The surface this nanobody covers on its target, a DUF1643 domain-containing protein, runs from the charged side of a helix across neighbouring strands and loops. All the structures and outcomes here are computed predictions, and none is a laboratory measurement.

Target sequence: MTVLRGTAESGASYSSCLRWRYLLWRRWDEAKPVANFLMLNPSTADERKLDPTCSRARDFAGRWGYGALVVTNVFAWRATDPAAMKAAKDPVGPENDAAIARAAREAAIVVCAWGNHGAHLERSARVVSLLKHAGLRLHALRLNGSGEPAHPLYLKAGLQPLRWAG

Starting nanobody sequence: ELQLVESGGGLVQAGGSLTVSCAASGDSISIYVMGWSRQAPGKERELVAEIFVQGGTNYADTVKGRFTISRDNAKNTLYLQMNSLKPEDTAMYYCAAKVWSPDPDRQYHWGQGTQVTVSG

Computed backbone of the complex, before any changes:
Amino acid sequence: MTVLRGTAESGASYSSCLRWRYLLWRRWDEAKPVANFLMLNPSTADERKLDPTCSRARDFAGRWGYGALVVTNVFAWRATDPAAMKAAKDPVGPENDAAIARAAREAAIVVCAWGNHGAHLERSARVVSLLKHAGLRLHALRLNGSGEPAHPLYLKAGLQPLRWAG
Amino acid sequence: ELQLVESGGGLVQAGGSLTVSCAASGDSISIYVMGWSRQAPGKERELVAEIFVQGGTNYADTVKGRFTISRDNAKNTLYLQMNSLKPEDTAMYYCAAKVWSPDPDRQYHWGQGTQVTVSG
Repeated sequence: MTVLRGTAESGASYSSCLRWRYLLWRRWDEAKPVANFLMLNPSTADERKLDPTCSRARDFAGRWGYGALVVTNVFAWRATDPAAMKAAKDPVGPENDAAIARAAREAAIVVCAWGNHGAHLERSARVVSLLKHAGLRLHALRLNGSGEPAHPLYLKAGLQPLRWAG
Repeated sequence: ELQLVESGGGLVQAGGSLTVSCAASGDSISIYVMGWSRQAPGKERELVAEIFVQGGTNYADTVKGRFTISRDNAKNTLYLQMNSLKPEDTAMYYCAAKVWSPDPDRQYHWGQGTQVTVSG
């Protein structure tokens, strides 16, 4: 069961208990394509307010010529701290794989940006497999030394998304 | 504002082939998940085929192997090639453009439809 909050232009999708956020979206230009940013886990952003990470993703998408942002996460558990997310009993969320797949298939680009913590419970590998089986091309802004796609916070604003084999 | 106009429908013998087309104007189809749905008399509209922004496709089981969806973004046109047609394929065929929406049931731009009738 999911709960939709907000409008078609600014909103979020949650579990009924609100502990998992499956989608966050913003749409500012209907004539332009959708960018999907697939990140680590939800922090404080919701249907009314963006957090610094989602604001950075919106700015990247706007700079690249997209007209909407859809945020998904490898873990849907809402937490401000990766340690708290990792301690959750089910950090992924029961509807999260479906949300990831839907957002990615309906976007013009999928930008992976979950950082090193995305490897927790081998989750990043699982998500890459899910998207590649769906025939989707992946992008990243930068790869960390671990090979995981870098989190977008603190990256240079002028970066372009680069094709990533996963 | 996106406008969709289907064409190419008609009467066809069972076992035959037909291509229907959907010309789009007012916006580029390149930013949409595009699809074909059909509605036979007395039945609900059903999804026939989709083509995603990155090119992946999805087909209803009843048409797999017989129908092929494709698009030409430069001509702003969507196609459905229908082969090995059967009388049960008789329906009004609708072009659809799907913009990302939180509600999967509410994201449609529809055309007016083109009739395909399969005799025999």

Residues are numbered sequentially along each chain, not by an antibody scheme. Of the binder's three recognition loops, CDR1 rests on target residues Ala31 to Pro33, CDR2 meets target Arg105, Ala107, Ala108 and Arg137, and CDR3 lies over target Trp25, Arg27, Val70, Arg102 and Glu106. Every mutation is in the binder, and each design is made from, and compared with, the best design so far.

In CDR3, Trp100 lies against target Trp25, Val70 and Glu106, and its backbone hydrogen-bonds to target Arg27. Is predicted binding up, down or flat after changing tryptophan 100 to valine? Far down. No reliable bound arrangement emerges, probably because valine is too small to cover the surface that the indole ring spans.

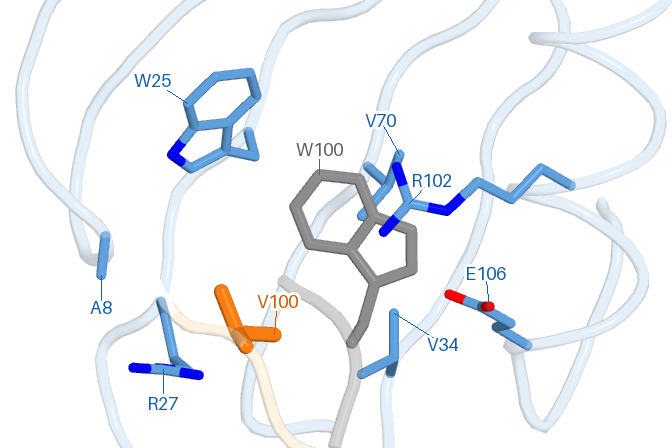
Tryptophan 100 to valine is overlaid on the earlier pose near target Trp25, Val70 and Glu106, with the old side chain gray, the new one orange and target residues blue. Throughout, dashed lines are the polar contacts of just the one model drawn; only those that persist from model to model count as bonds in the text.

Gly56 in CDR2 has no consistent contact with the target. How does a design with glycine 56 to alanine compare in predicted affinity? It outperforms the start, and Ala56 is carried forward. The alanine grazes target Ala134 and Gly135, while binder Pro102 gains contact with target Ala8 and loses its backbone hydrogen bond to target Arg102. The methyl group may add a little packing or steady the loop.

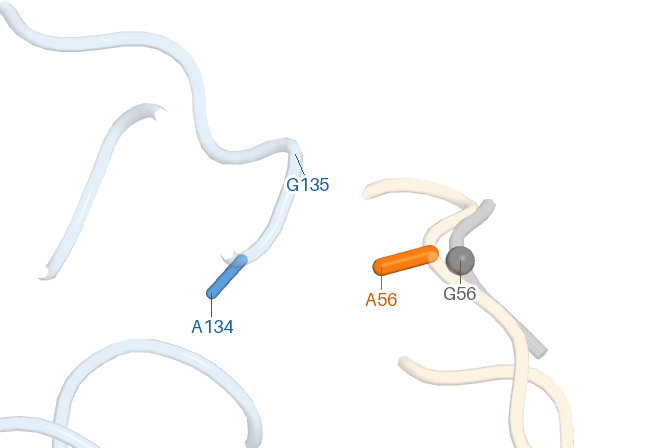
Glycine 56 to alanine is shown beside target Ala134 and Gly135.

Binder Ser28 in CDR1 makes no lasting contact, Ala56 brushes target Ala134 and Gly135, and Trp100 covers target Trp25 and Val70. Does combining serine 28 to isoleucine, alanine 56 to glycine and tryptophan 100 to phenylalanine undermine predicted binding? Yes, severely, and the binder cannot be placed with confidence. Giving up Ala56 and shrinking the aromatic ring may both contribute, but their effects are not separated here.

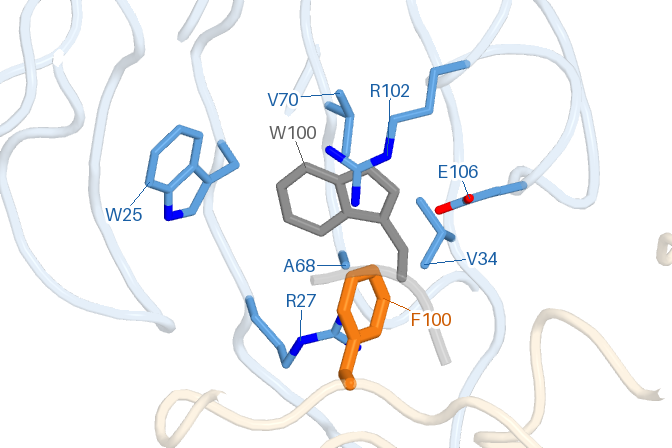
Tryptophan 100 to phenylalanine is overlaid on the earlier pose near target Trp25, Val70 and Glu106.

Pro104 in CDR3 rests against target Arg102. Does modelled binding rise, fall or hold with proline 104 to glutamine? It falls sharply. Glutamine still lies against the same arginine, so the contacts do not explain the loss. Proline's rigid ring may help hold CDR3 in shape.

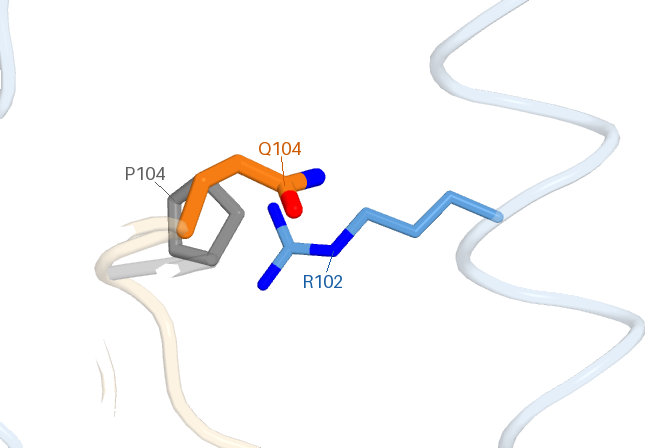
Proline 104 to glutamine is shown with target Arg102.

Binder Val33 contacts target Glu106, binder Val53 covers target Glu106 to Ala108, and binder Asp103 skims target Leu4 and Arg102. How does expected affinity compare after valine 33 to glutamate, valine 53 to tyrosine and aspartate 103 to glutamate? It falls far short of the best design so far. Tyr53 adds contact with target Pro33, Glu103 keeps the same light contacts, and Trp100 gains packing with target Val34 and a hydrogen bond to target Glu106. However, Glu33 puts a negative charge beside that same glutamate, and repulsion plausibly outweighs the gains.

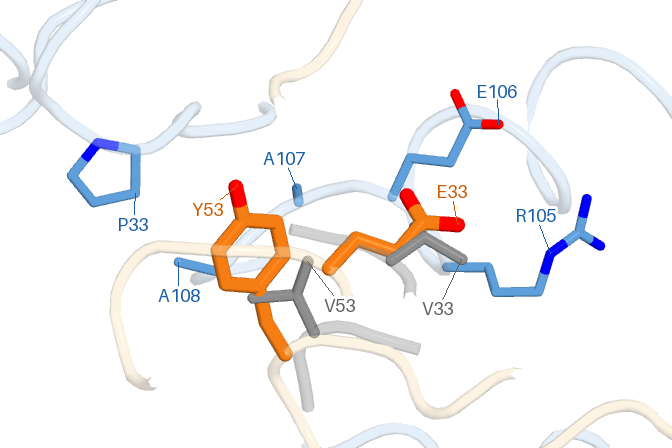
Valine 53 to tyrosine and valine 33 to glutamate appear with target Pro33 and Arg105 to Ala108.

Binder Val53 sits on target Glu106 to Ala108, binder Pro102 on target Ala8 and Trp25, and binder Pro104 on target Arg102. Do valine 53 to threonine, proline 102 to glutamate and proline 104 to valine together weaken the predicted interaction? Yes, greatly, leaving no dependable pose. Removing both prolines could loosen CDR3, though no single mutation can be blamed.

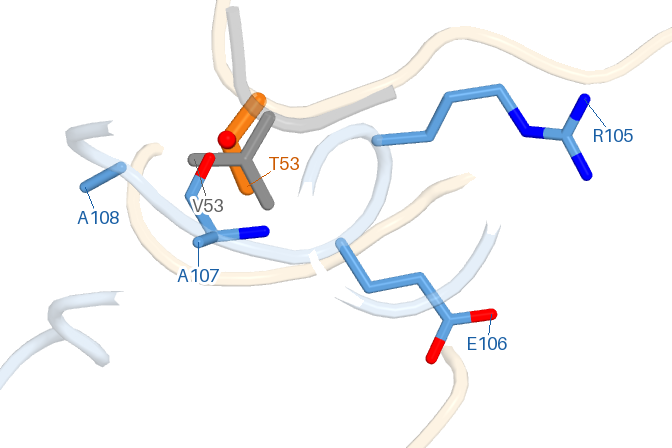
Valine 53 to threonine is overlaid on the earlier pose near target Arg105 to Ala108.

Phe52 in CDR2 leans on target Arg105. Up, down or flat: where does computed binding go with phenylalanine 52 to tyrosine? Down. Tyrosine keeps the contact, so the cause is not evident, although its added hydroxyl may be awkward to accommodate.

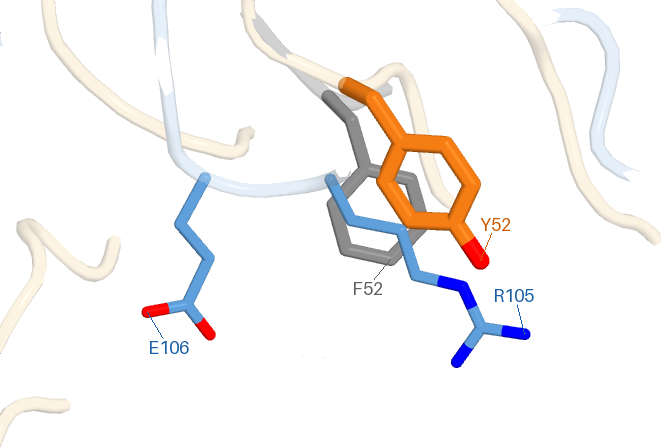
Phenylalanine 52 to tyrosine is shown with target Arg105 and Glu106.

Binder Val33 and Phe52 meet target Glu106 and Arg105 respectively, while the binder's own Arg106, in CDR3, has no regular partner on the target. How does predicted affinity fare with valine 33 to threonine, phenylalanine 52 to leucine and arginine 106 to tyrosine? This design surpasses the best so far, and all three mutations are kept. Thr33 lightly touches target Arg105 and Glu106, Leu52 lies against that arginine, and Tyr106 makes no stable contact. Elsewhere, binder Glu50 forms a salt bridge with target Arg105, binder Gln54 meets target Ala108, and binder Pro102 regains its backbone bond to target Arg102. The smaller leucine may make room for the salt bridge, but this design alone cannot assign credit.

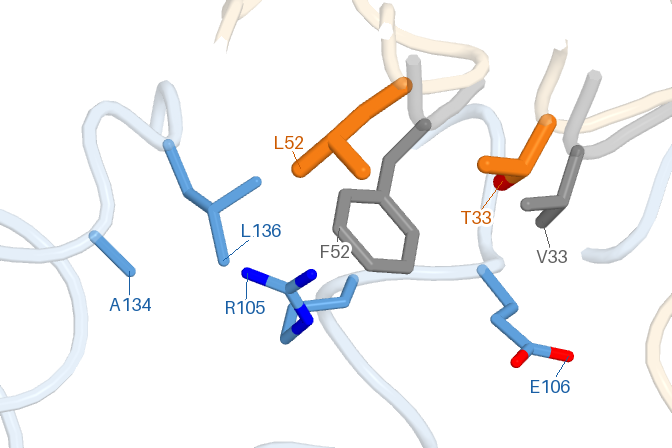
Phenylalanine 52 to leucine and valine 33 to threonine appear with target Arg105, Glu106, Ala134 and Leu136.

Binder Trp100 still spans target Trp25, Val70 and Glu106. Does tryptophan 100 to leucine undermine modelled binding? Yes, it does. The binder takes a different pose, with Leu100 against target Ala140, Arg142, Leu143, Leu162 and Trp164, and bonded backbone to backbone with target Arg163. Hydrophobic character alone seems insufficient to hold the original site.

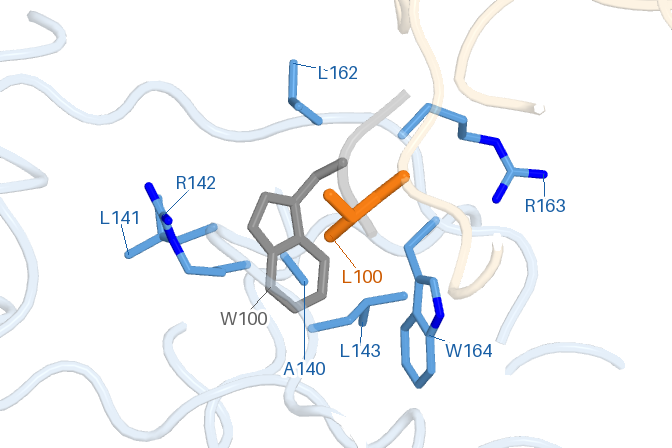
Tryptophan 100 to leucine is shown near target Leu143, Leu162 and Trp164, with the earlier binder overlaid on the variant's pose.

Binder Ala56 now rests on target Gly135. Is expected binding higher, lower or level after alanine 56 to asparagine? About level, so alanine stays. Asparagine hydrogen-bonds to the backbone of target Gly135, but binder Gln54 loses its contact with target Ala108, and the two changes may cancel.

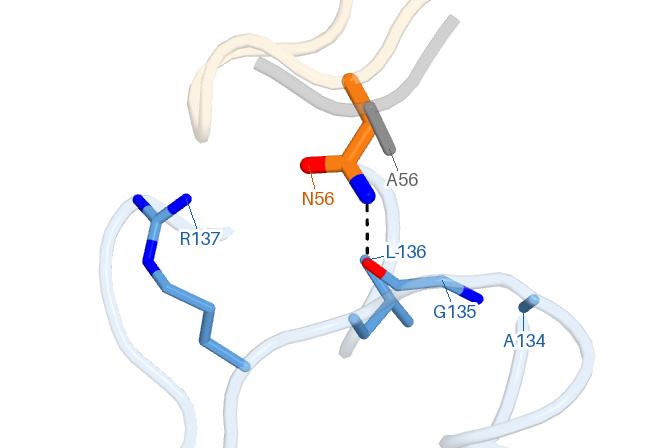
Alanine 56 to asparagine is shown beside target Ala134 to Arg137.

Binder Leu52 lies along target Arg105. How does the reversal, leucine 52 to phenylalanine, compare in computed affinity? It falls short. The ring still meets the arginine, but binder Glu50 loses its salt bridge, and binder Gln54 and Ala56 lose their packing with target Arg137 and Gly135 respectively. This isolates a benefit of leucine and suggests that a bulkier ring keeps CDR2 from settling closely.

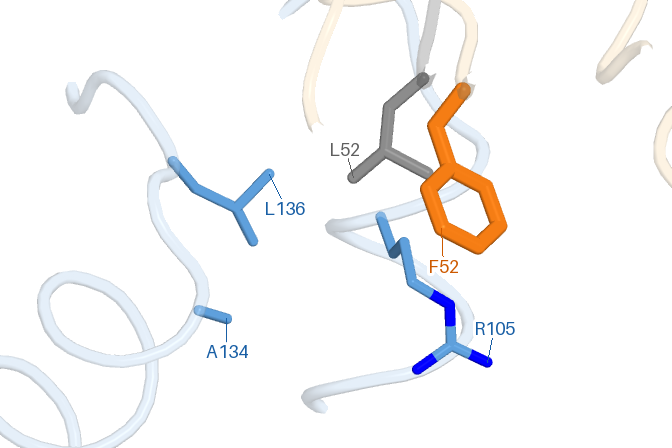
Leucine 52 to phenylalanine is shown with target Arg105, Ala134 and Leu136.

At the same contact with target Arg105, does leucine 52 to proline erode predicted binding? Yes, drastically, and no trustworthy placement is found. Proline restricts the backbone and lacks an amide hydrogen, so it probably distorts the start of CDR2.

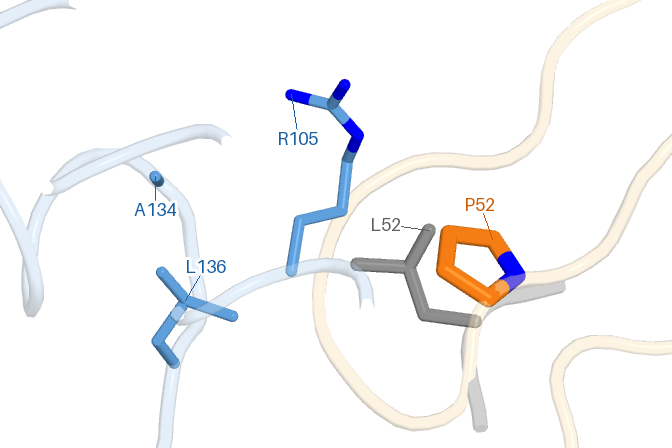
Leucine 52 to proline is shown with target Arg105, Ala134 and Leu136.

Does modelled binding go up, go down or stay flat with tryptophan 100 to methionine, which replaces the ring lying on target Trp25, Val70 and Glu106? It goes far down. The pose changes, placing Met100 against target Ala140 to Leu143, Leu162 and Trp164, with a hydrogen bond between its backbone and that of target Arg163. A flexible chain apparently cannot stand in for a broad, flat ring.

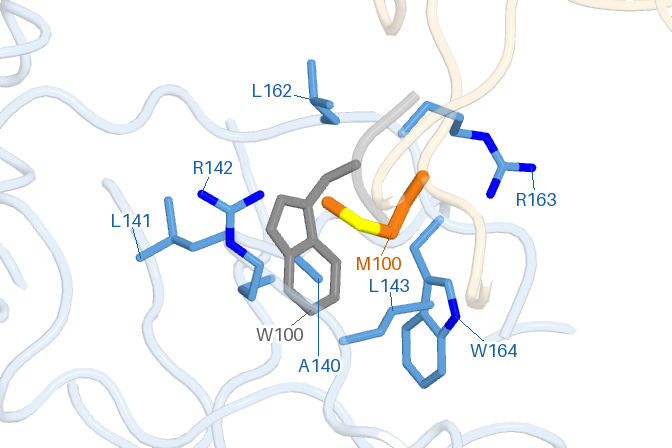
Tryptophan 100 to methionine is shown near target Leu143, Leu162 and Trp164, with the earlier binder overlaid on the variant's pose.

Val99 in CDR3 only brushes target Glu106. Where does valine 99 to isoleucine stand in predicted affinity? It closely matches the best design so far and is not kept. Isoleucine reaches target Arg27, Val34 and Glu106, but presumably too lightly to matter.

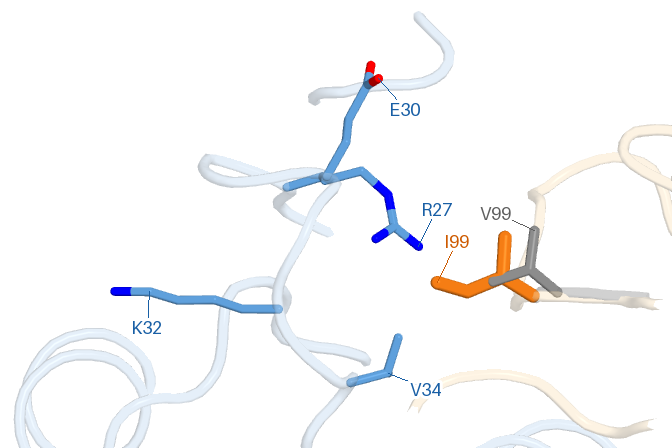
Valine 99 to isoleucine is shown with target Arg27, Glu30, Lys32 and Val34.

Does valine 99 to lysine, at that same glancing contact with target Glu106, undermine expected binding? No, it improves it, and Lys99 is carried forward. Lysine hydrogen-bonds to the backbone of target Glu30. Its long chain and terminal amine likely supply a polar link to this loop that neither valine nor isoleucine can offer.

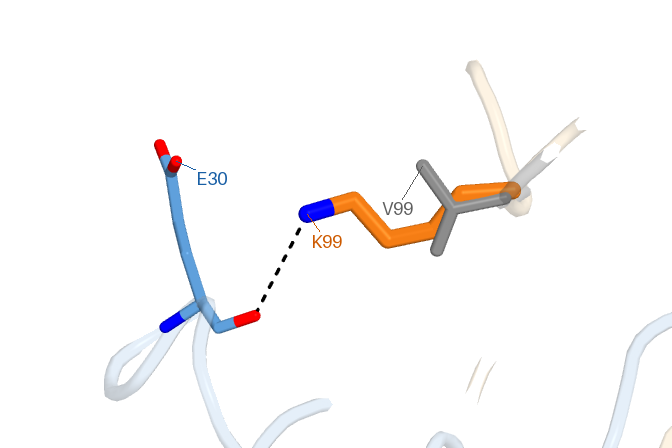
Valine 99 to lysine is shown beside target Glu30.

Binder Val53 covers target Ala107 and Ala108, binder Asn58 skims target Arg105, and binder Trp100 now presses on target Trp25, Arg27, Val70 and Glu106. How does modelled affinity compare after valine 53 to leucine, asparagine 58 to serine and tryptophan 100 to tyrosine? It trails the best design so far. Leu53 keeps both alanine contacts, while Ser58 has no consistent partner. Tyr100 meets target Val34, Val70 and Glu106 but loses target Trp25 and Arg27. That loss is a likely cause, though the other mutations may share in it.

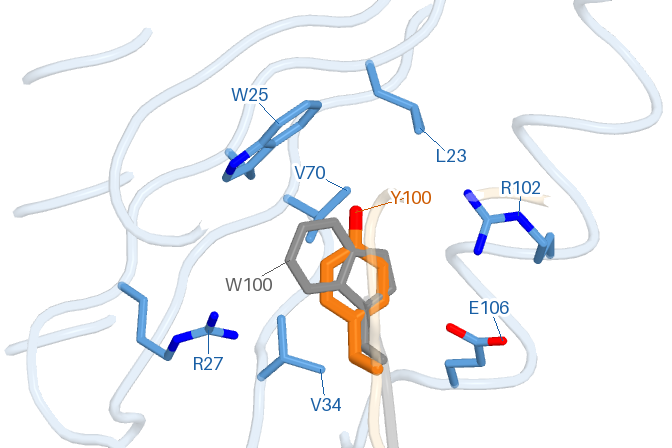
Tryptophan 100 to tyrosine is shown with target Trp25, Arg27, Val34, Val70 and Glu106.

Ser101 in CDR3 hydrogen-bonds through its backbone to target Arg102. Is predicted binding up, down or flat after serine 101 to aspartate? Essentially flat, and serine stays. Aspartate makes the same bond, which probably depends little on the side chain.

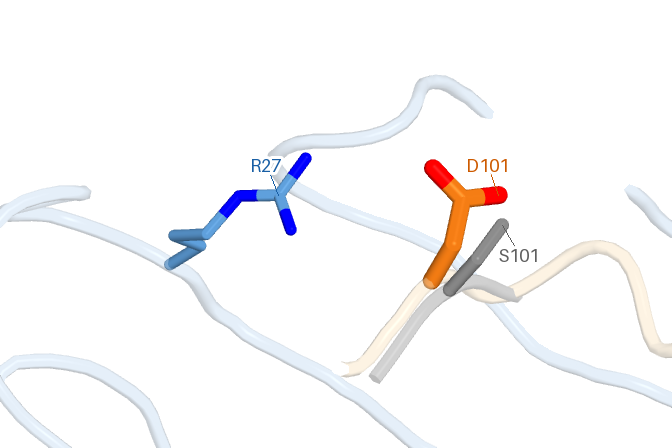
Serine 101 to aspartate is shown with target Arg27.

The best design overall carries valine 33 to threonine, phenylalanine 52 to leucine, glycine 56 to alanine, valine 99 to lysine and arginine 106 to tyrosine. It is predicted to bind far better than the start, with a confidently modelled interface.

Its sequence is: ELQLVESGGGLVQAGGSLTVSCAASGDSISIYTMGWSRQAPGKERELVAEILVQGATNYADTVKGRFTISRDNAKNTLYLQMNSLKPEDTAMYYCAAKKWSPDPDYQYHWGQGTQVTVSG

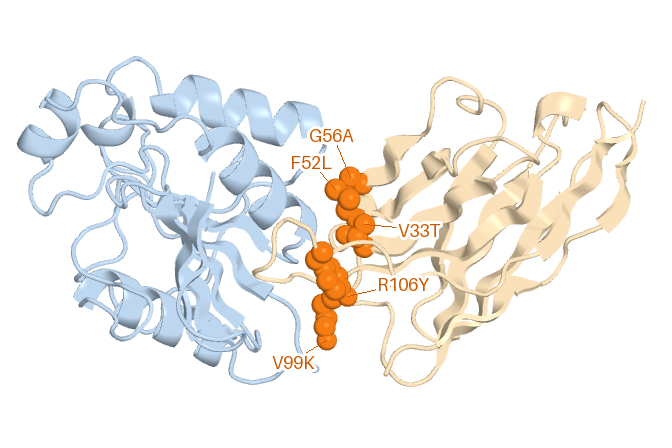
The whole final complex shows the target in pale blue and the binder in pale orange, with side chains that differ from the start as orange spheres.

Against this target, the predictions favor a CDR3 built around tryptophan at position 100, spanning target Trp25, Arg27, Val70 and Glu106. Every design that replaces it fares worse, although the other aromatics appear only alongside further mutations. Around it, the favored binder pairs Lys98 with target Glu106 in a salt bridge, reaches the backbone of target Glu30 with Lys99, and keeps prolines at 102 and 104, with the evidence clearer for 104. Position 101 bonds through its backbone and accepts serine or aspartate.

In CDR2, the predictions favor leucine at 52 and glutamate at 50 against target Arg105, and alanine or asparagine rather than glycine at 56. Binder Val53 on target Ala107 and Ala108, binder Gln54 bonded to target Arg137, and CDR1's Ile31 on target Ala31 to Pro33 complete the interface. The predictions argue against smaller side chains at binder position 100, aromatic rings or proline at 52, glutamine at 104 and, more tentatively, a negative charge at 33 beside target Glu106.